Interviewer: What is the target?

Designer: It is small nuclear ribonucleoprotein Sm D3, a core spliceosomal protein, from the yeast family Pichiaceae. The site consists largely of strands that offer backbone hydrogen bonds, with hydrophobic side chains on them and on nearby helices and loops.

Interviewer: Here is the target sequence: MGISVPIKLLNEAQGHIISLELNNGISYRGKLIEAEDNMNVQLKDVVVIGKDGSTQKASQVYIRGSQIQFFSLPEILVHAPMFETSKGQVSKKN

And here is the starting design, a 91-residue minibinder: SWEETARILLRLAEELREMLEAEGIKPERYLIIVDEEGRIASLYLTVQARKRGRKRSLIFIFQGKMEANEESYRRFINYAFRKINEIIQAQ

A model of the two together, with the target as the first chain:
Amino acid sequence: MGISVPIKLLNEAQGHIISLELNNGISYRGKLIEAEDNMNVQLKDVVVIGKDGSTQKASQVYIRGSQIQFFSLPEILVHAPMFETSKGQVSKKN
Amino acid sequence: SWEETARILLRLAEELREMLEAEGIKPERYLIIVDEEGRIASLYLTVQARKRGRKRSLIFIFQGKMEANEESYRRFINYAFRKINEIIQAQ
């Protein structure tokens, strides 16, 4: 089954602390508890960083993948097997 | 056309590499996934940077929703550069 590279990387990141930024500029840093195929994520022990740099804490958040502009993943994943097979890919949809 | 899209994206990937290297950030691997309409679905890259005398590698996944044209690709690439640079320089 051809699971996309982003989902494979997120699955490898479960249990680790990750960072992400939403389309509106708000950032979240927390432990990745679950990632869904559509890139929705659940984080725990979260620091929320506003556009103005303010910080707030949250115990859990659920974030829709469509709202996420980018993820920053931990260095331990740099050697994940999917990177060793990742080449330029083009996929076409209907 | 696919050929035009690939040419544009390869050039922009080189520009991203150059911009990052000018800031001391070395991209090691990247992959651009493009949908059937020529839009960038995602950009994956690993980068290496030195901070406080130590080498660090970081992984970024950028997700895109944009029109399939060079201006939109350039905005996406510039955004990726800015965020990578900000994150690395902040630590």
């Amino acid at each position: 089954m051809g699971i996309s590279v982003p989902i494979k990387l997120l699955n490898e990141a479960q249990g680790h602390i990750i960072s992400l930024e939403l389309n509106n500029g708000i950032s979240y840093r927390g432990k990745l508890i679950e990632a869904e195929d559509n890139m929705n994520v659940q984080l725990k022990d979260v620091v929320v960083i506003g556009k103005d740099g303010s910080t707030q804490k949250a115990s859990q958040v659920y974030i829709r993948g469509s709202q996420i502009q980018f993820f920053s993943l931990p260095e331990i994943l740099v050697h994940a097997p999917m990177f060793e097979t990742s080449k330029g890919q083009v996929s076409k949809k209907n | 056309s696919w050929e035009e899209t690939a040419r544009i994206l390869l050039r922009l990937a080189e520009e991203l590499r150059e911009m990052l290297e000018a800031e001391g950030i070395k991209p090691e691997r990247y992959l651009i996934i493009v949908d059937e309409e020529g839009r960038i679905a995602s950009l994956y890259l690993t980068v290496q940077a030195r901070k406080r005398g130590r080498k660090r590698s970081l992984i970024f996944i950028f997700q895109g929703k944009m029109e399939a044209n060079e201006e939109s690709y350039r905005r996406f690439i510039n955004y990726a550069f800015r965020k990578i640079n900000e994150i690395i320089q902040a630590q």

How should we read the comparisons?

Designer: All structures and outcomes here are computed, not measured. Each variant is made from the best design so far and compared with it.

Interviewer: What happens with P27I in the binder's first strand, together with Y79F in its second helix?

Designer: The pair is predicted to strengthen binding greatly, and both replacements are carried forward. Binder position 27 has no lasting target contact either way, though isoleucine generally suits a strand better than proline. At 79, losing the hydroxyl removes a hydrogen bond to target E21, and the ring leaves target F70 while staying against Q69. The contacts don't explain the gain, and neither replacement can be credited alone.

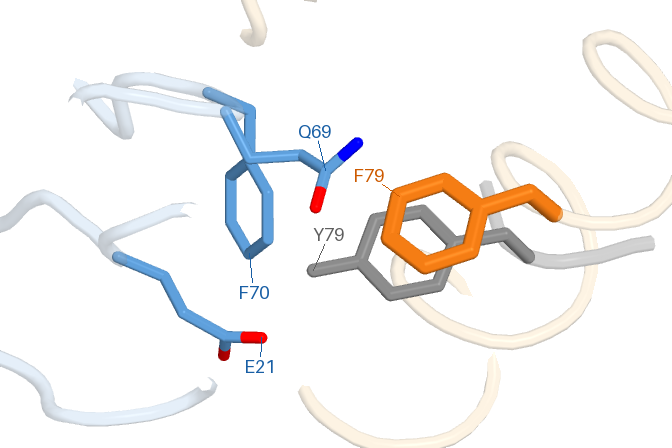
Y79F beside target E21, Q69 and F70, with the old side chain gray, the new one orange and target residues blue. The close-ups each come from a single predicted structure, whose polar contacts are dashed; only those that persist from model to model count as bonds in the text.

Interviewer: And L10F, in the first helix?

Designer: That variant is a far poorer predicted binder. Both side chains rest against target V90, but contacts shift elsewhere: binder F60 loses target F70, and binder I61 loses target P6. The larger ring may fit only by disturbing the rest of the interface.

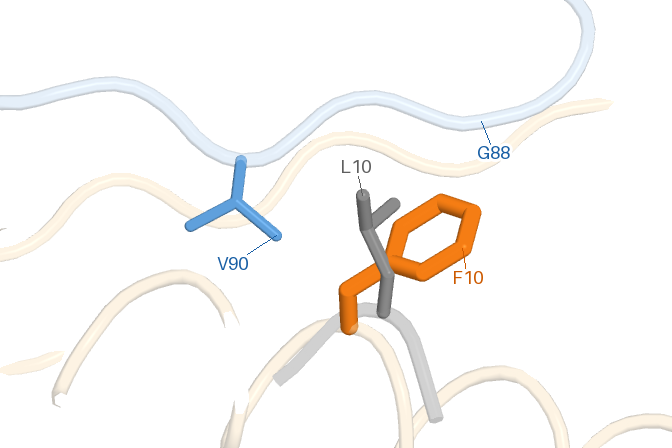
L10F with target G88 and V90.

Interviewer: How does Y30D fare, in the first strand?

Designer: It is predicted to weaken binding. The tyrosine lies against target G88 and Q89 while its backbone pairs with K87 and Q89. Aspartate instead hydrogen-bonds only to target G88. A short, charged side chain with little preference for strands may support this stretch poorly.

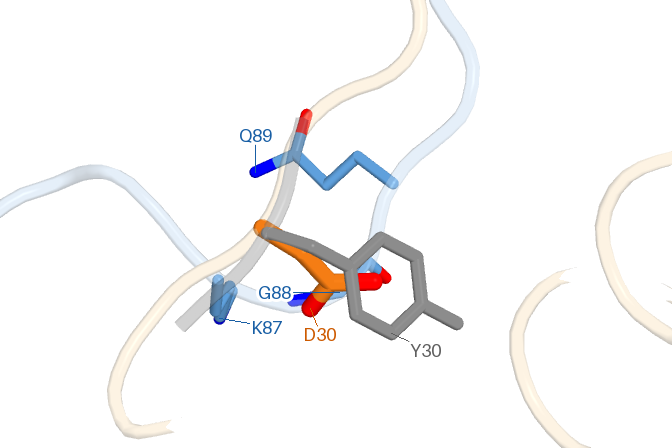
Y30D with target K87, G88 and Q89.

Interviewer: What about F60H, in the third strand?

Designer: The calculation strongly disfavors it. Phenylalanine sits against target F70 and S72, whereas histidine only grazes F71 and S72. The smaller, more polar ring is probably a poor partner for the target's aromatic surface.

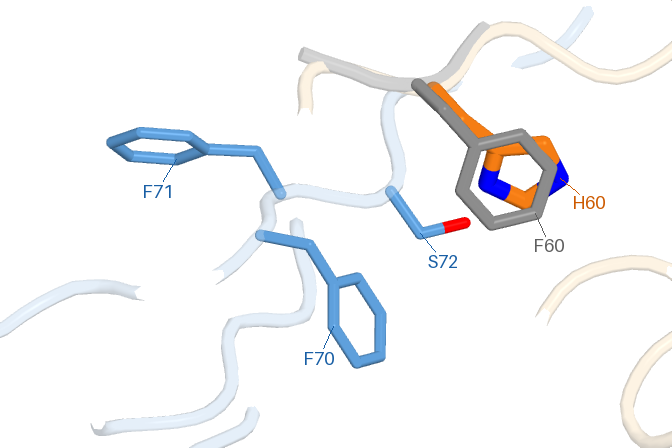
F60H with target F70, F71 and S72.

Interviewer: Suppose R17Q, in the first helix, comes with Q63E, in the third strand?

Designer: Together they are predicted to destabilize the complex severely. Binder R17 only brushes target K87, but binder Q63 contacts target M39, hydrogen-bonds to the backbone of G65 and I68, and pairs its own backbone with Q69. The variant cannot be placed reliably on the target, so its contacts are unknown. Glutamate lacks glutamine's side-chain hydrogen-bond donor, a plausible cause, though the two replacements aren't separated.

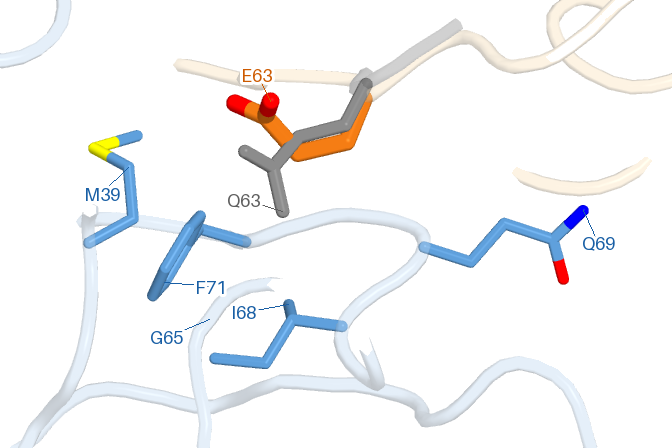
Q63E with target M39, G65, I68, Q69 and F71.

Interviewer: What does A6E do in the first helix?

Designer: It gives a better predicted binder and joins the best design so far. Alanine and glutamate both make only glancing contact with target V90, so the contacts offer no explanation. The negative charge might complement the target's nearby lysines, but no salt bridge appears.

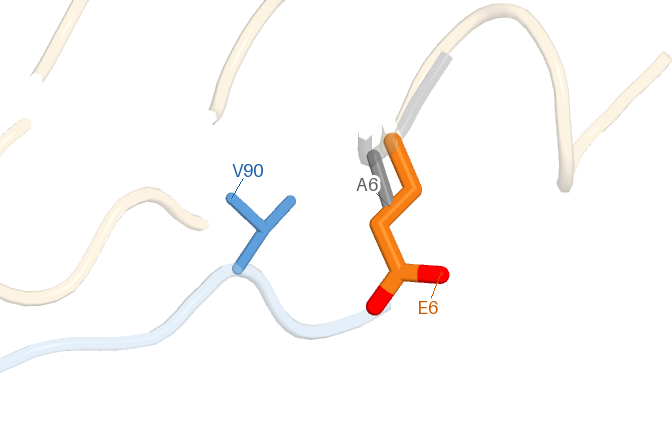
A6E with target V90.

Interviewer: Back in the first strand, how about Y30M?

Designer: Predicted binding is about the same, so tyrosine stays. Methionine gives up the ring's contacts with target G88 and Q89 but forms backbone hydrogen bonds to both. That suggests the aromatic ring is dispensable.

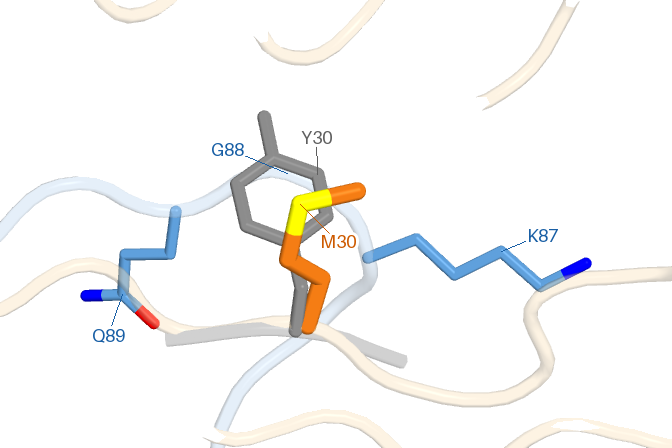
Y30M with target K87, G88 and Q89.

Interviewer: And R29G, next door?

Designer: The calculation neither favors nor disfavors it, and arginine remains. Arginine leans on target F83 and K87 and hydrogen-bonds to the F83 backbone, while glycine hardly reaches F83. Some binder contacts with target V5 and P6 also go, although binder Y44 gains one with P6. Apparently even a well-connected side chain can contribute little overall.

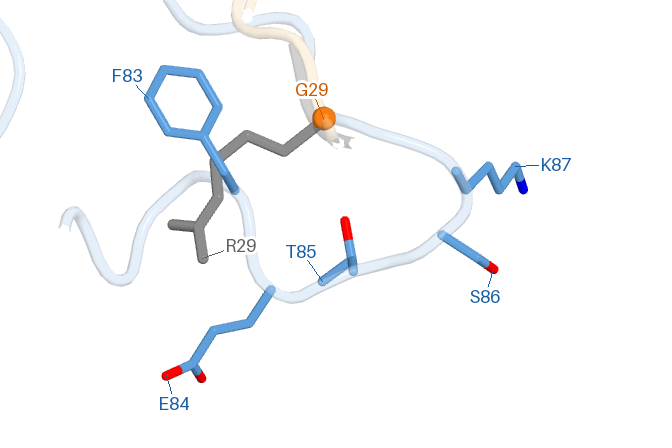
R29G with the target stretch from F83 to K87.

Interviewer: What comes of Y73F, in the second helix?

Designer: The complex's predicted stability is essentially unchanged, and the replacement isn't kept. Neither ring has a consistent target contact, so the hydroxyl seems unimportant. Binder R29 loses its hydrogen bond to target F83, again at no evident cost.

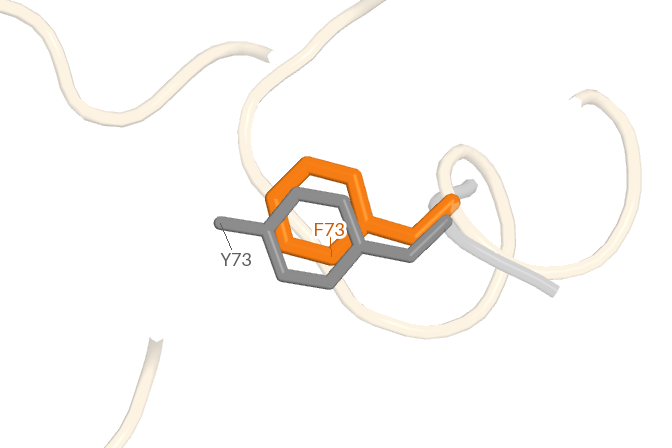
Y73F, with no target residue near enough to be drawn.

Interviewer: How does F62R turn out, in the third strand?

Designer: It is predicted to weaken binding sharply. Phenylalanine lies against target F70, whereas arginine loses that contact and merely skims Q69. Its neighbors suffer too: binder F60 loses target S72, and binder Q63 loses its hydrogen bond to target I68. As at binder position 60, a polar side chain appears unable to replace a hydrophobic ring over target F70.

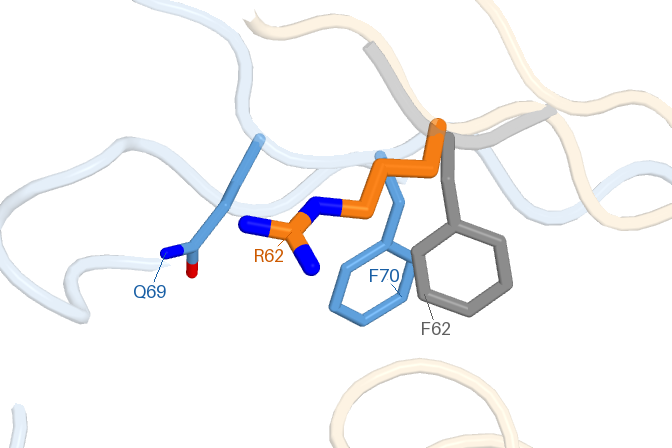
F62R with target Q69 and F70.

Interviewer: What about T46I, in the second strand?

Designer: This variant is about as good a predicted binder, so threonine is retained. Threonine just reaches target V78, while isoleucine settles against both V78 and F83. The hydrophobic chemistry suits that patch, yet the added contact brings no clear computed gain.

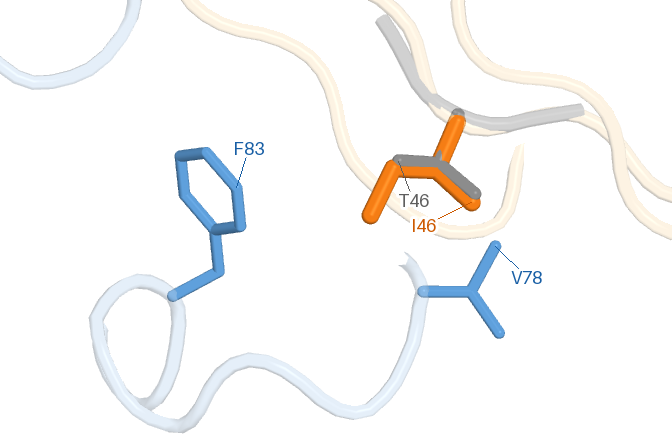
T46I with target V78 and F83.

Interviewer: And I27L, in the first strand?

Designer: The calculation is indifferent, and isoleucine stays. Neither residue engages the target steadily, although binder S57 gains a backbone hydrogen bond to target E75. These similarly sized hydrophobic residues seem interchangeable here.

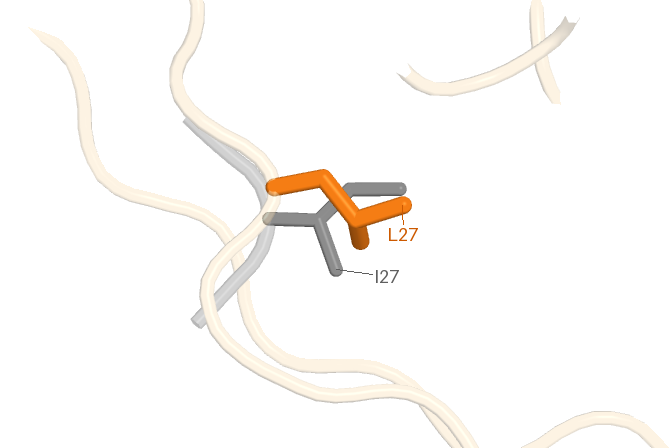
I27L, with no target residue close enough to show.

Interviewer: What happens with E36L, in the loop after that strand?

Designer: It is predicted to destabilize the complex. Glutamate has no persistent target contact, and leucine makes only a faint one with target K92. Elsewhere, binder D35 gains contact with target K93, but binder R29 and Y30 lose their links to target K87, among other shifts. Removing a negative charge near lysines may be the cost, though the contacts don't settle it.

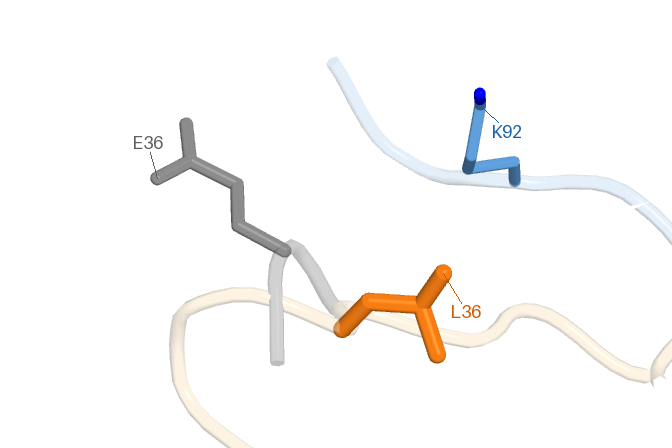
E36L with target K92.

Interviewer: How does Y44T fare, in the second strand?

Designer: It is favored by the calculation and carried forward. Tyrosine contacts target L9 and F83, while threonine keeps only F83. Losing a contact doesn't itself explain the gain. Threonine's branched side chain suits strands, and its smaller size may let the surrounding surfaces fit more comfortably.

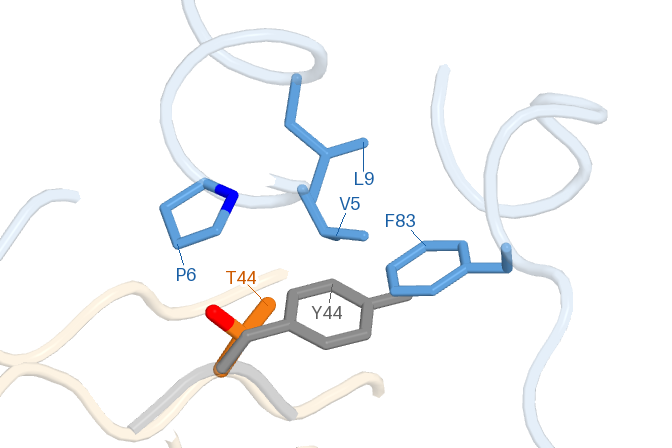
Y44T with target V5, P6, L9 and F83.

Interviewer: What does Y30R do in the first strand?

Designer: It leaves predicted binding about level, so tyrosine is kept. Arginine hydrogen-bonds to target Q89, in place of the ring contacts and the backbone pairing with K87 and Q89. Since methionine and arginine are both tolerated, aspartate's penalty probably reflects its short, acidic side chain more than the loss of any particular contact.

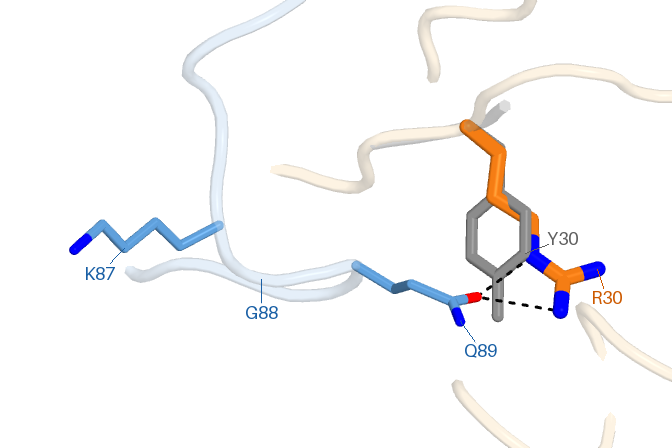
Y30R with target K87, G88 and Q89.

Interviewer: And I61D, in the third strand?

Designer: That is a much poorer predicted binder. Isoleucine nestles among target P6, F71 and L73 while pairing its backbone with F71. With aspartate, no dependable arrangement of the complex emerges. Burying a charge in that hydrophobic pocket is the likely problem.

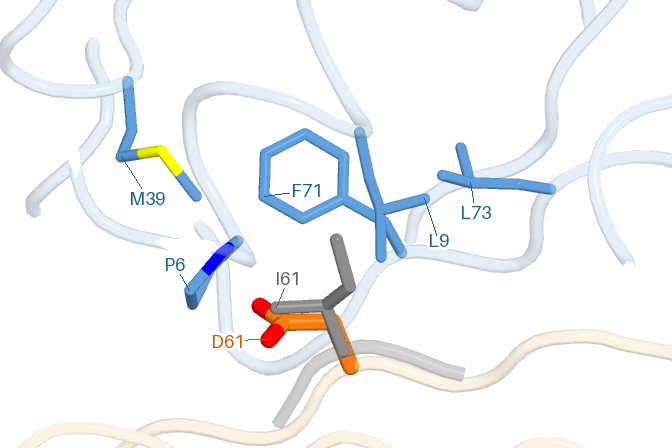
I61D, laid onto the earlier design's pose, with target P6, L9, M39, F71 and L73.

Interviewer: Which design comes out best overall?

Designer: The one carrying P27I, Y79F, A6E and Y44T, a far better predicted binder than the start, with a confidently modelled interface. Its sequence is: SWEETERILLRLAEELREMLEAEGIKIERYLIIVDEEGRIASLTLTVQARKRGRKRSLIFIFQGKMEANEESYRRFINFAFRKINEIIQAQ

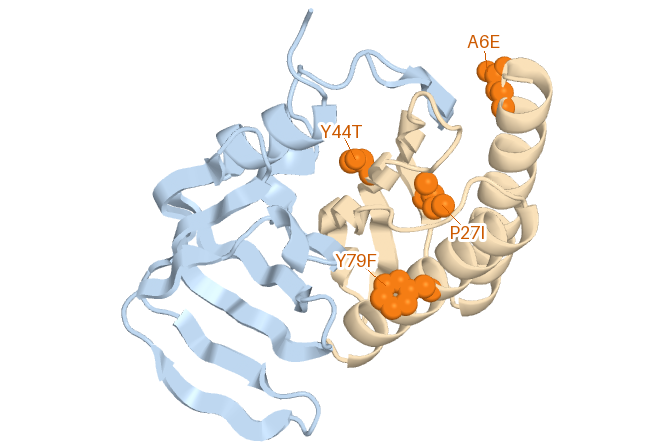
The whole final complex, with the target pale blue, the binder pale orange and side chains that differ from the start as orange spheres.

Interviewer: So what does this target want from a binder?

Designer: The predictions favor a third strand that pairs with the backbone of target Q69, F71 and L73 and presents hydrophobic side chains on both faces. Binder I59 and I61 cover the surface around target L73, while binder F60 and F62 cover target F70. Binder Q63 supplies hydrogen bonds to the target backbone, though its replacement is assessed only in a pair. From the second helix, binder K83 adds a salt bridge to target E21.

The binder's first strand pairs with the target stretch from K87 to K93. Around it, the predictions favor leucine over phenylalanine at binder position 10 and glutamate at 6 and 36, and they accept tyrosine, methionine or arginine at 30. They also favor threonine over tyrosine at 44, and the combination of isoleucine or leucine at 27 with phenylalanine at 79. They argue against aspartate at 30 and, much more strongly, against extra bulk at 10 or polar and charged replacements at 60 through 62.